Substitutions in a minibinder against TilS

A phenylalanine in a loop just past the end of a strand is the most distinctive residue of this site on TilS, the tRNA lysidine(34) synthetase of Gammaproteobacteria. No binding was measured: every structure and outcome here was computed.

Target sequence: LGELPASLAQAELRQPAADEQVIVRFQAHGYHHVVGRAGGREMKKLWQELGVPPWQRERIPLIYYNQTLIAAPGLFITRAGAAGETQ

Starting minibinder: MERLEAVFDLRDVPGVRRVRVYLRAETDDERARYRELLRRNPEAVRRALIVAARALARRDPDSDPLIIVDGSGEPFRLPQ

A model of the two together, with the target as the first chain:
């Protein structure tokens, strides 16, 4: 798979709020800002930058809080999911 | 919803006391497909569940936390 710095790949997730369900999915769409990159990008571009071929993308577990993409453990953490914003 | 915590043994993970994990799928075909997907990549799924469970435990260590594995195949939609 593609690589991020180890510290980013293992960064702690923010706590889910009391009204947030924690959900694991295998599909992600849309525009996201990930920690360690300057701008946001569409998921297709992000997968390409990480070196994840299309057939592997459905095998990657993704953590969501409600409808908000939080992280792909070992691969990326979104700004919405980074612990530094909620501690 | 189908319980998954027996499939992914999380009982010996530091910092994770208890978590309930359920598979949500709307059809038998989706359920079978996602069960097979989960079975083919159990370590990656287990890691994701551990990460999620630790985040839940930080919120309320005495709670009975719940994680949903959503196999519905519908992006951007959450079950009621």
């Amino acid at each position: 798979l593609g690589e991020l710095p180890a510290s980013l790949a293992q960064a702690e997730l923010r706590q889910p709020a009391a009204d947030e369900q924690v959900i694991v999915r295998f599909q992600a769409h849309g525009y996201h800002h990930v920690v360690g990159r300057a701008g946001g990008r569409e998921m297709k571009k992000l997968w390409q930058e990480l070196g994840v071929p299309p057939w592997q993308r459905e095998r990657i577990p993704l953590i969501y809080y409600n409808q908000t993409l939080i992280a792909a453990p070992g691969l990326f953490i979104t700004r919405a999911g980074a612990a530094g914003e909620t501690q | 919803m189908e319980r998954l915590e027996a499939v992914f043994d999380l009982r010996d993970v530091p910092g994770v006391r208890r978590v309930r994990v359920y598979l949500r799928a709307e059809t038998d075909d989706e359920r079978a497909r996602y069960r097979e997907l989960l079975r083919r990549n159990p370590e990656a799924v287990r890691r994701a569940l551990i990460v999620a469970a630790r985040a839940l435990a930080r919120r309320d260590p005495d709670s009975d936390p719940l994680i949903i594995v959503d196999g519905s195949g519908e992006p951007f939609r959450l079950p009621q």

That phenylalanine is the target's Phe26, initially contacted by binder Tyr34, Leu37 and Val45. The binder's second strand paired with the target's backbone at Val22 and Val24, while its third helix ran from target Pro61 to the loop around Pro16. Each step altered the binder and was compared with the reference, meaning the best design up to then.

Step 1. The predicted effect of L56K, V69Y and L78W on binding was strongly unfavorable. No reliable pose emerged. Binder Leu56, in the third helix, had rested on target Pro16 and Val22, a nonpolar patch that probably suits a charged lysine poorly. The two new aromatics may also have contributed.

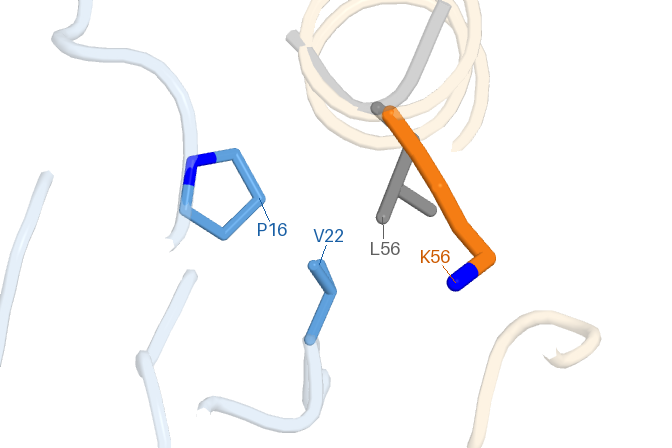
L56K beside target Pro16 and Val22, with the old side chain gray, the new one orange and target residues blue. Only one of the repeated predictions is pictured each time, with dashes for its possible hydrogen bonds; the text follows the consensus of the predictions, so the two can differ.

Step 2. Introducing R59Q and E74G gave no real shift in predicted binding, and the reference stayed. Binder Gln59 covered less of the target's Gln15 to Ala18 loop than arginine had, but still hydrogen-bonded to the Pro16 backbone. Binder Glu74 had bonded to target Arg25 through its backbone, which glycine did too.

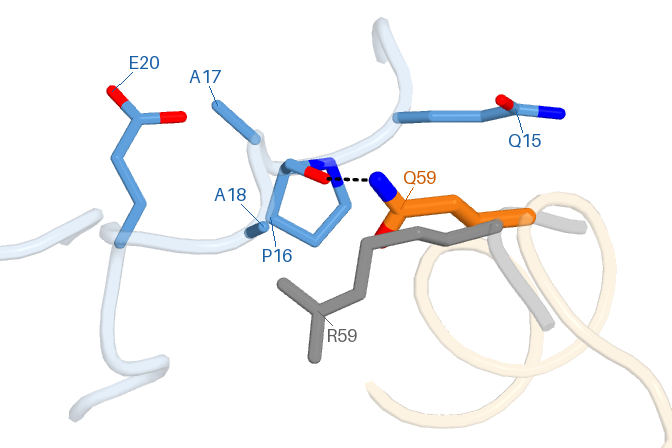
R59Q with target Gln15 through Ala18 and Glu20.

Step 3. With A52F and R59I, predicted affinity went sharply down. The complex could not be modelled with confidence. Binder Ala52 had only grazed target Val22 and Ile63, and a phenyl ring may not have fitted there. Isoleucine at binder position 59 also lacks the side-chain donors that arginine and glutamine offered the target's backbone.

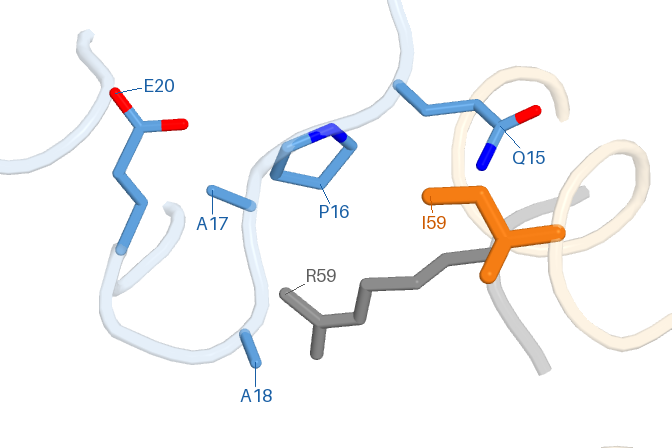
R59I laid onto the earlier pose, with target Gln15 through Ala18 and Glu20.

Step 4. Swapping in R58H, L66I and D70W left an about equally good predicted binder, which was not adopted. Binder positions 58 and 70 gave up salt bridges to target Glu12 and Arg25, while Trp70 settled on target Phe26. The pose shifted, and binder Ile67 took over the strand pairing with target Val22 and Val24. The new contacts apparently offset the lost ones.

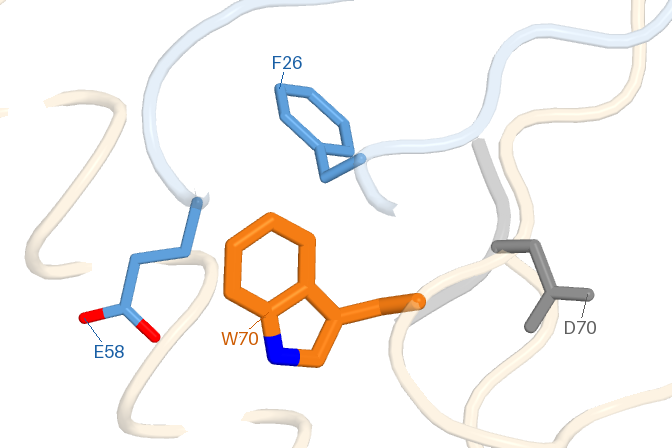
D70W with target Phe26 and Glu58, the old binder laid onto the new pose.

Step 5. R58Y and V69W had a very unfavorable effect on modelled binding. There was no trustworthy pose to inspect. Tyrosine could not keep binder Arg58's salt bridge to target Glu12, though step 4 had tolerated that loss. As in step 1, a large aromatic replaced binder Val69 beside target Val24 and Phe26, so crowding there is a plausible cause.

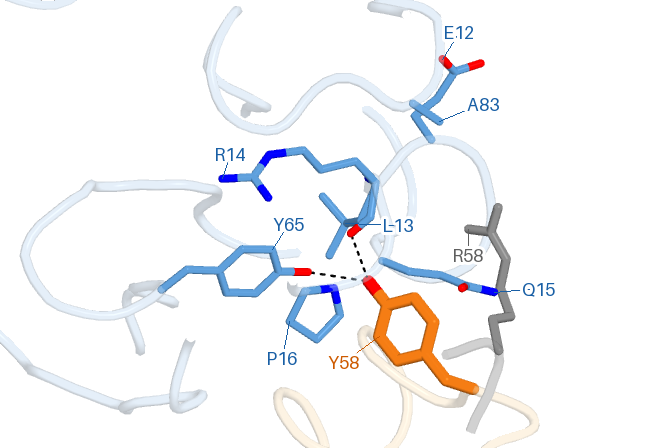
R58Y with target Glu12 through Pro16, Tyr65 and Ala83.

Step 6. Introducing R58K and R59M brought a steep decline in predicted binding. The placement of the binder became uncertain. Lysine kept the charge, but methionine could not reproduce binder Arg59's hydrogen bonds to the backbone of target Pro16 and Ala17. Since glutamine had been tolerated and isoleucine had accompanied another large drop, a polar tip may matter here.

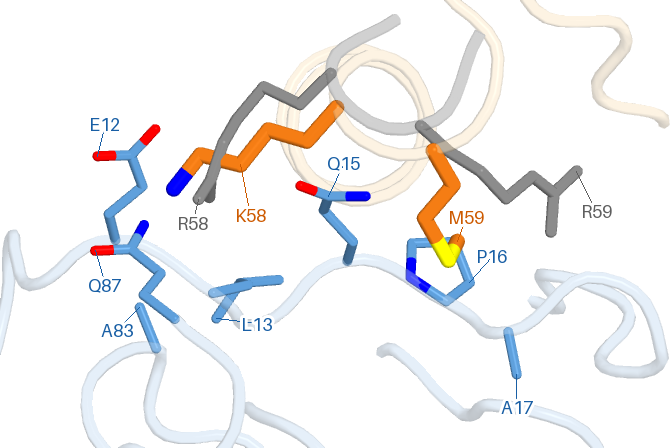
R58K and R59M laid onto the earlier pose, with target Glu12, Leu13, Gln15, Pro16 and Ala17 among the residues drawn.

Step 7. For L37I, A44L and V69I, predicted affinity was essentially flat, so the reference was unchanged. Binder Ile37, in the second helix, kept target Phe26 but let go of target Arg59. Binder Leu44 sat on target Pro61 as alanine had, and Ile69 still only brushed target Val24 and Phe26. Elsewhere, binder Leu56 lost target Pro16.

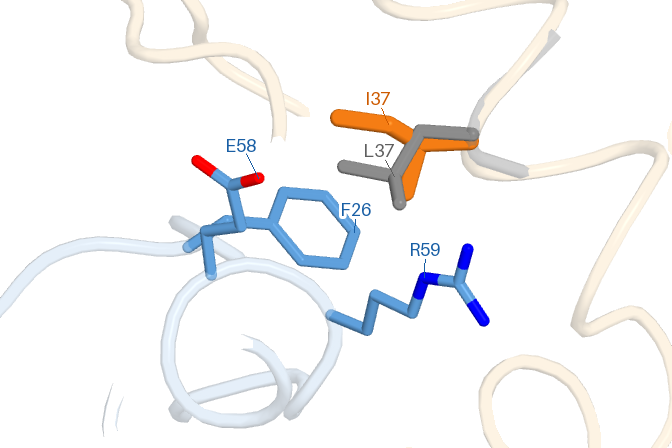
L37I with target Phe26, Glu58 and Arg59.

Step 8. Swapping in A55K, L56M and F76W made a much weaker predicted binder. No convincing complex formed in the model. Binder Ala55 had lain close to target Leu13 through Pro16 and Tyr65, perhaps leaving too little room for lysine. Methionine might have disturbed the neighboring packing on target Pro16 and Val22, and the loop tryptophan cannot be excluded either.

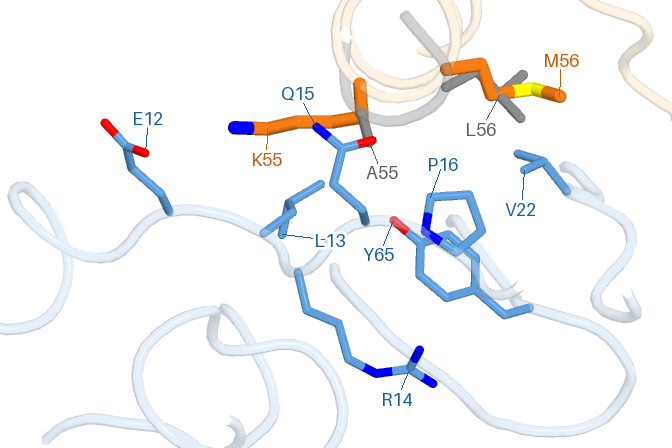
A55K and L56M with target Glu12 through Pro16, Val22 and Tyr65.

Step 9. The predicted effect of L37I and V69I on binding was favorable, and this design became the reference. Binder Ile37 lay against target Phe26 and Ile69 lightly touched target Val24 and Phe26, so the contacts do little to explain the gain. The only difference from step 7 was keeping binder Ala44, which suggests that leucine beside target Pro61 had cancelled the benefit.

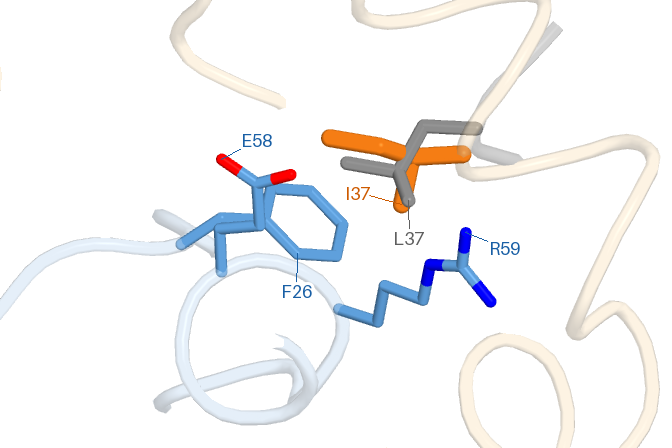
L37I beside target Phe26, Glu58 and Arg59.

Step 10. Introducing I37T and L49E lowered predicted binding. Binder Thr37 still reached target Phe26, though with less nonpolar surface to offer. Binder Leu49 had skimmed target Val24, whereas glutamate found no stable partner. Both made a hydrophobic region more polar, a likely cost. Binder Arg33 also lost a salt bridge to target Glu58, and binder Ala52 lost its packing on target Ile63.

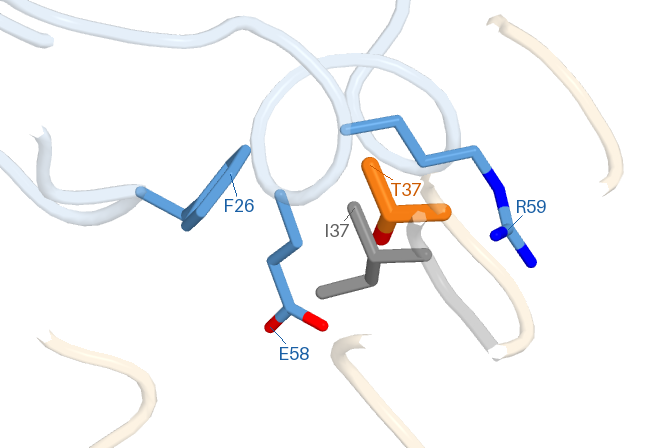
I37T with target Phe26, Glu58 and Arg59.

Step 11. With A44R, F76I and L78S, computed affinity was down. Binder Arg44 stayed on target Pro61, Ile76 picked up target Arg25, and position 78 remained free of lasting contact. The same Arg33 and Ala52 contacts disappeared as in step 10. A long side chain at binder position 44 may again have been a burden, but it was not tested alone.

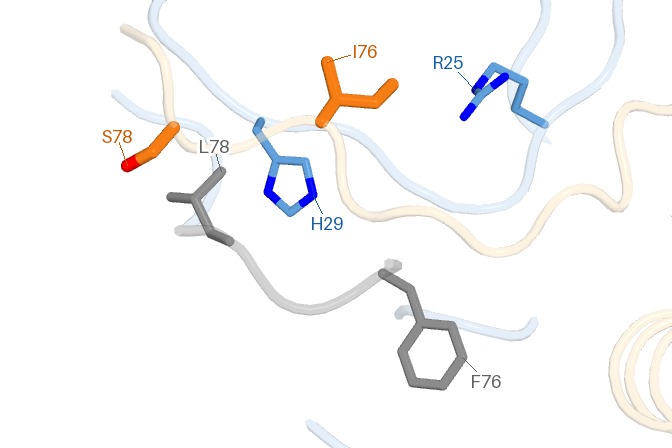
F76I and L78S with target Arg25 and His29, the old binder laid onto the new pose.

Step 12. Swapping in R11K and V45L left a weaker predicted binder. Binder position 11 had no persistent target contact either way. Where binder Val45 had packed on target Phe26, leucine only grazed Val24, Phe26 and Pro61. Binder Leu56 and Arg59 also lost contacts with target Pro16, hinting that the third helix was less well seated in this variant.

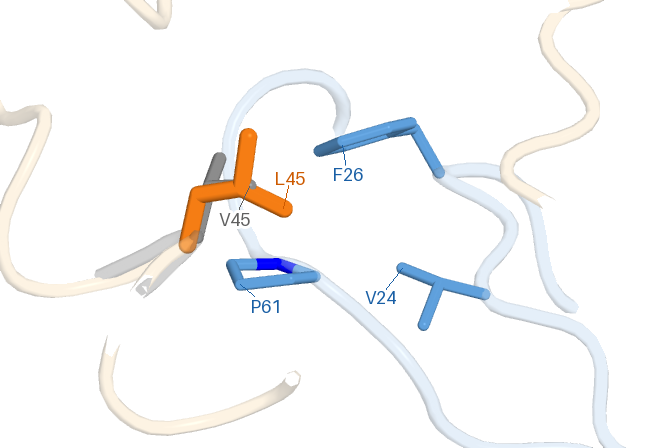
V45L with target Val24, Phe26 and Pro61.

Step 13. A48L and V51A had a strongly unfavorable effect on predicted binding. The model found no dependable pose. Binder Ala48 had nestled against target Pro61 and Pro73, and Val51 against target Leu13, Ile63 and Pro73. Enlarging one while shrinking the other probably spoiled the fit of the helix to this nonpolar surface.

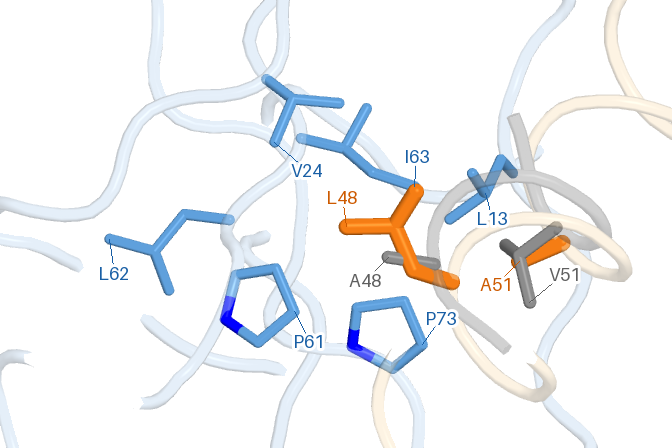
A48L and V51A with target Leu13, Val24, Pro61, Leu62, Ile63 and Pro73.

Step 14. Introducing I68V and G71L improved predicted binding, and both were carried forward. Binder Val68 kept the strand pairing and added packing on target Gln21 and Ile23. Binder Leu71 reached target Phe26, which glycine had not, and binder Ile69 now packed there too. Fuller burial of the ring probably helped. The binder's Arg33 and Ala52 contacts vanished here as well, so they were apparently dispensable.

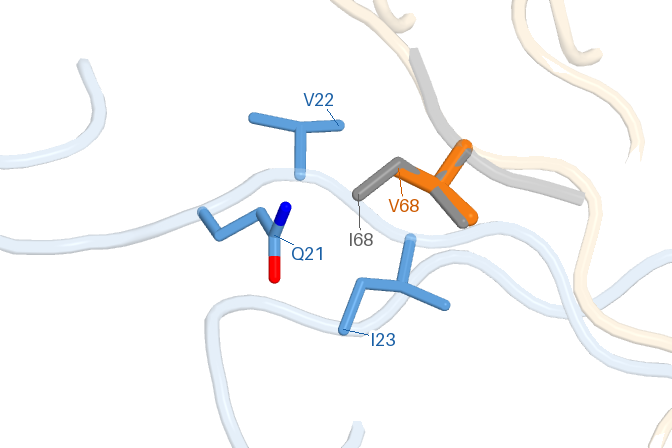
I68V with target Gln21, Val22 and Ile23.

Step 15. For E36L, I37E and R40K, predicted affinity fell. Binder Ile37 had been packing on target Phe26 and Arg59, but glutamate held neither, and binder Ile69 lost Phe26 too. Binder Lys40 kept a positive charge near target Arg59 without arginine's packing, while Leu36 made no lasting contact. Uncovering the target's aromatic ring seems the likeliest cost.

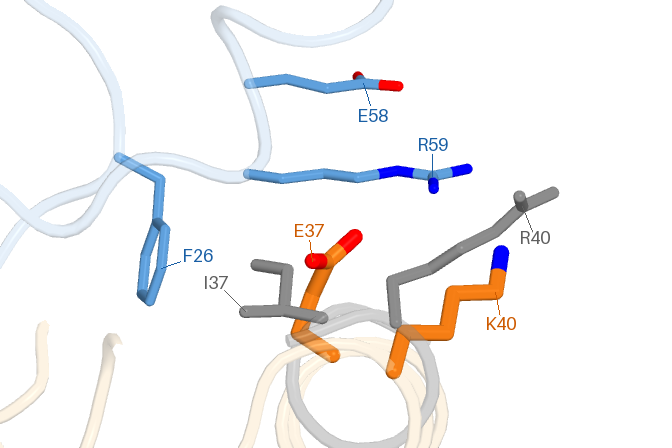
I37E and R40K with target Phe26, Glu58 and Arg59.

Step 16. Swapping in V45L, P65A and I67V made a stronger predicted binder, which became the reference. This time binder Leu45 packed on both target Phe26 and Pro61. Binder Ala65 had no stable target contact, and Val67 stayed marginal, although removing a proline may have eased the strand. Given step 12, any benefit from Leu45 seems to depend on the rest of the sequence.

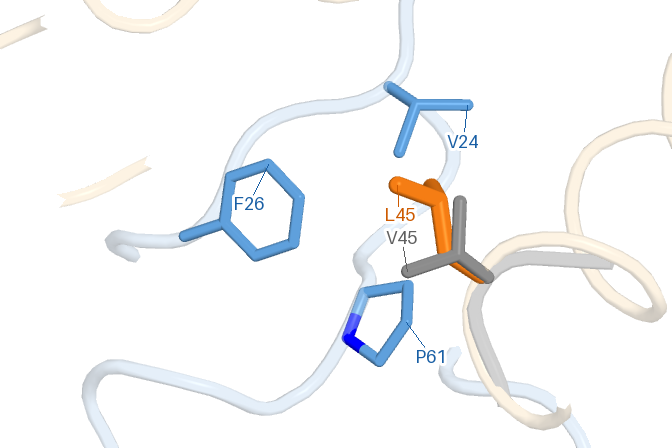
V45L beside target Val24, Phe26 and Pro61.

Step 17. The modelled effect of I37Q, A48G and V67A on binding was very unfavorable. Binder Gln37 lost target Phe26 and Arg59, Gly48 gave up firm packing on target Pro61 and Pro73, and Ala67 no longer reached target Val24. The pose shifted, and binder Ala44 came off Pro61 too. All three substitutions removed nonpolar surface, and glycine may also have loosened the helix.

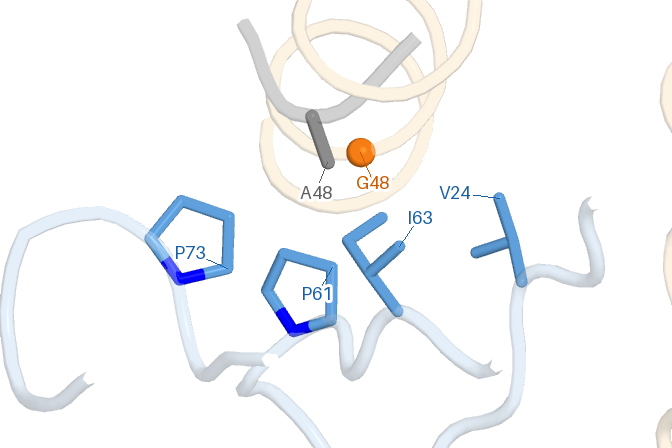
A48G with target Val24, Pro61, Ile63 and Pro73.

Step 18. Introducing I69T and L78A caused a large decline in predicted binding. The smaller, more polar binder Thr69 lost target Phe26, and Ala78 lost leucine's contact with target Gln21. Binder Leu45 and Leu56 also slipped off target Pro61 and Pro16, respectively, suggesting that the damage spread to the helix.

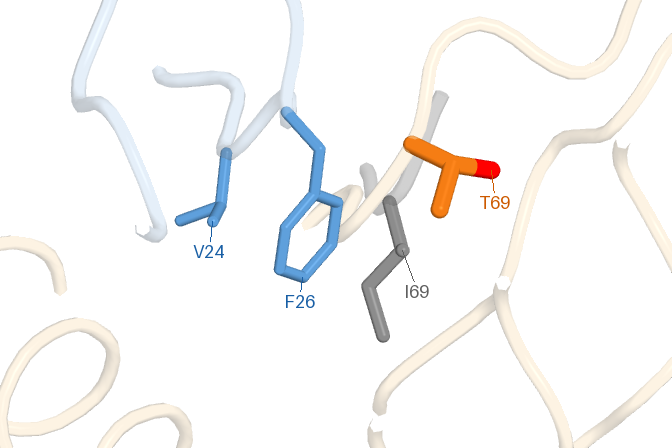
I69T with target Val24 and Phe26.

Step 19. With D70E and L71A, predicted affinity went far down. Binder Glu70 preserved both the backbone bond to target Val24 and the salt bridge to target Arg25, whereas Ala71 only brushed target Phe26 and Gln27. That points to the missing leucine, though the two substitutions were not separated.

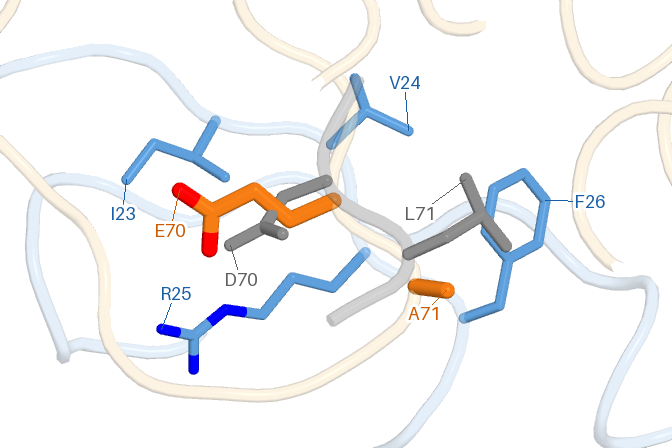
D70E and L71A with target Ile23 through Phe26.

The best design overall came from step 16. It carried L37I, V45L, P65A, I67V, I68V, V69I and G71L, had a confidently modelled interface, and was predicted to bind far better than the start.

Final minibinder: MERLEAVFDLRDVPGVRRVRVYLRAETDDERARYREILRRNPEALRRALIVAARALARRDPDSDALVVIDLSGEPFRLPQ

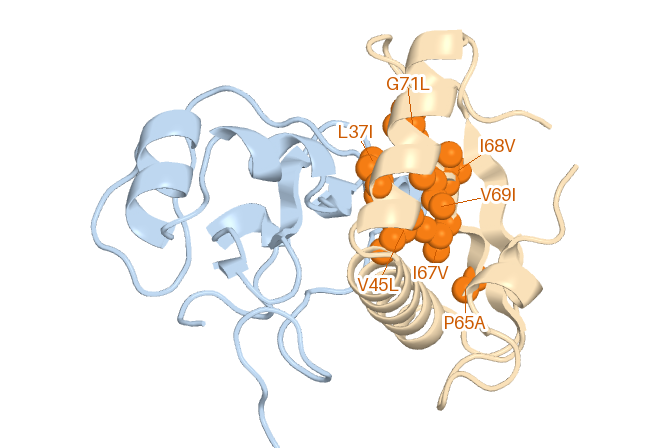
The final complex, with the target pale blue, the binder pale orange and side chains that differ from the start as orange spheres.

The predictions favor surrounding target Phe26 with branched aliphatic side chains, here binder Ile37, Leu45, Ile69 and Leu71. They also favor backbone pairing with target Val22 and Val24 through binder Val68 and Asp70, with the acid reaching target Arg25. Along the binder's third helix, the preferred pattern was alanine at 44 and 48 against target Pro61, Val51 against target Leu13 and Ile63, and Leu56 against target Pro16 and Val22. Binder position 59 appears to need a hydrogen-bond donor for the target's loop backbone, such as arginine or glutamine.

In the binder, the predictions argue against polar residues at 37 or 69, large aromatics at 69, shrinking Leu71, and extra bulk at 44, 48, 52 or 55. Most of these substitutions were tested in combination, so the overall pattern is firmer than the verdict on any one residue.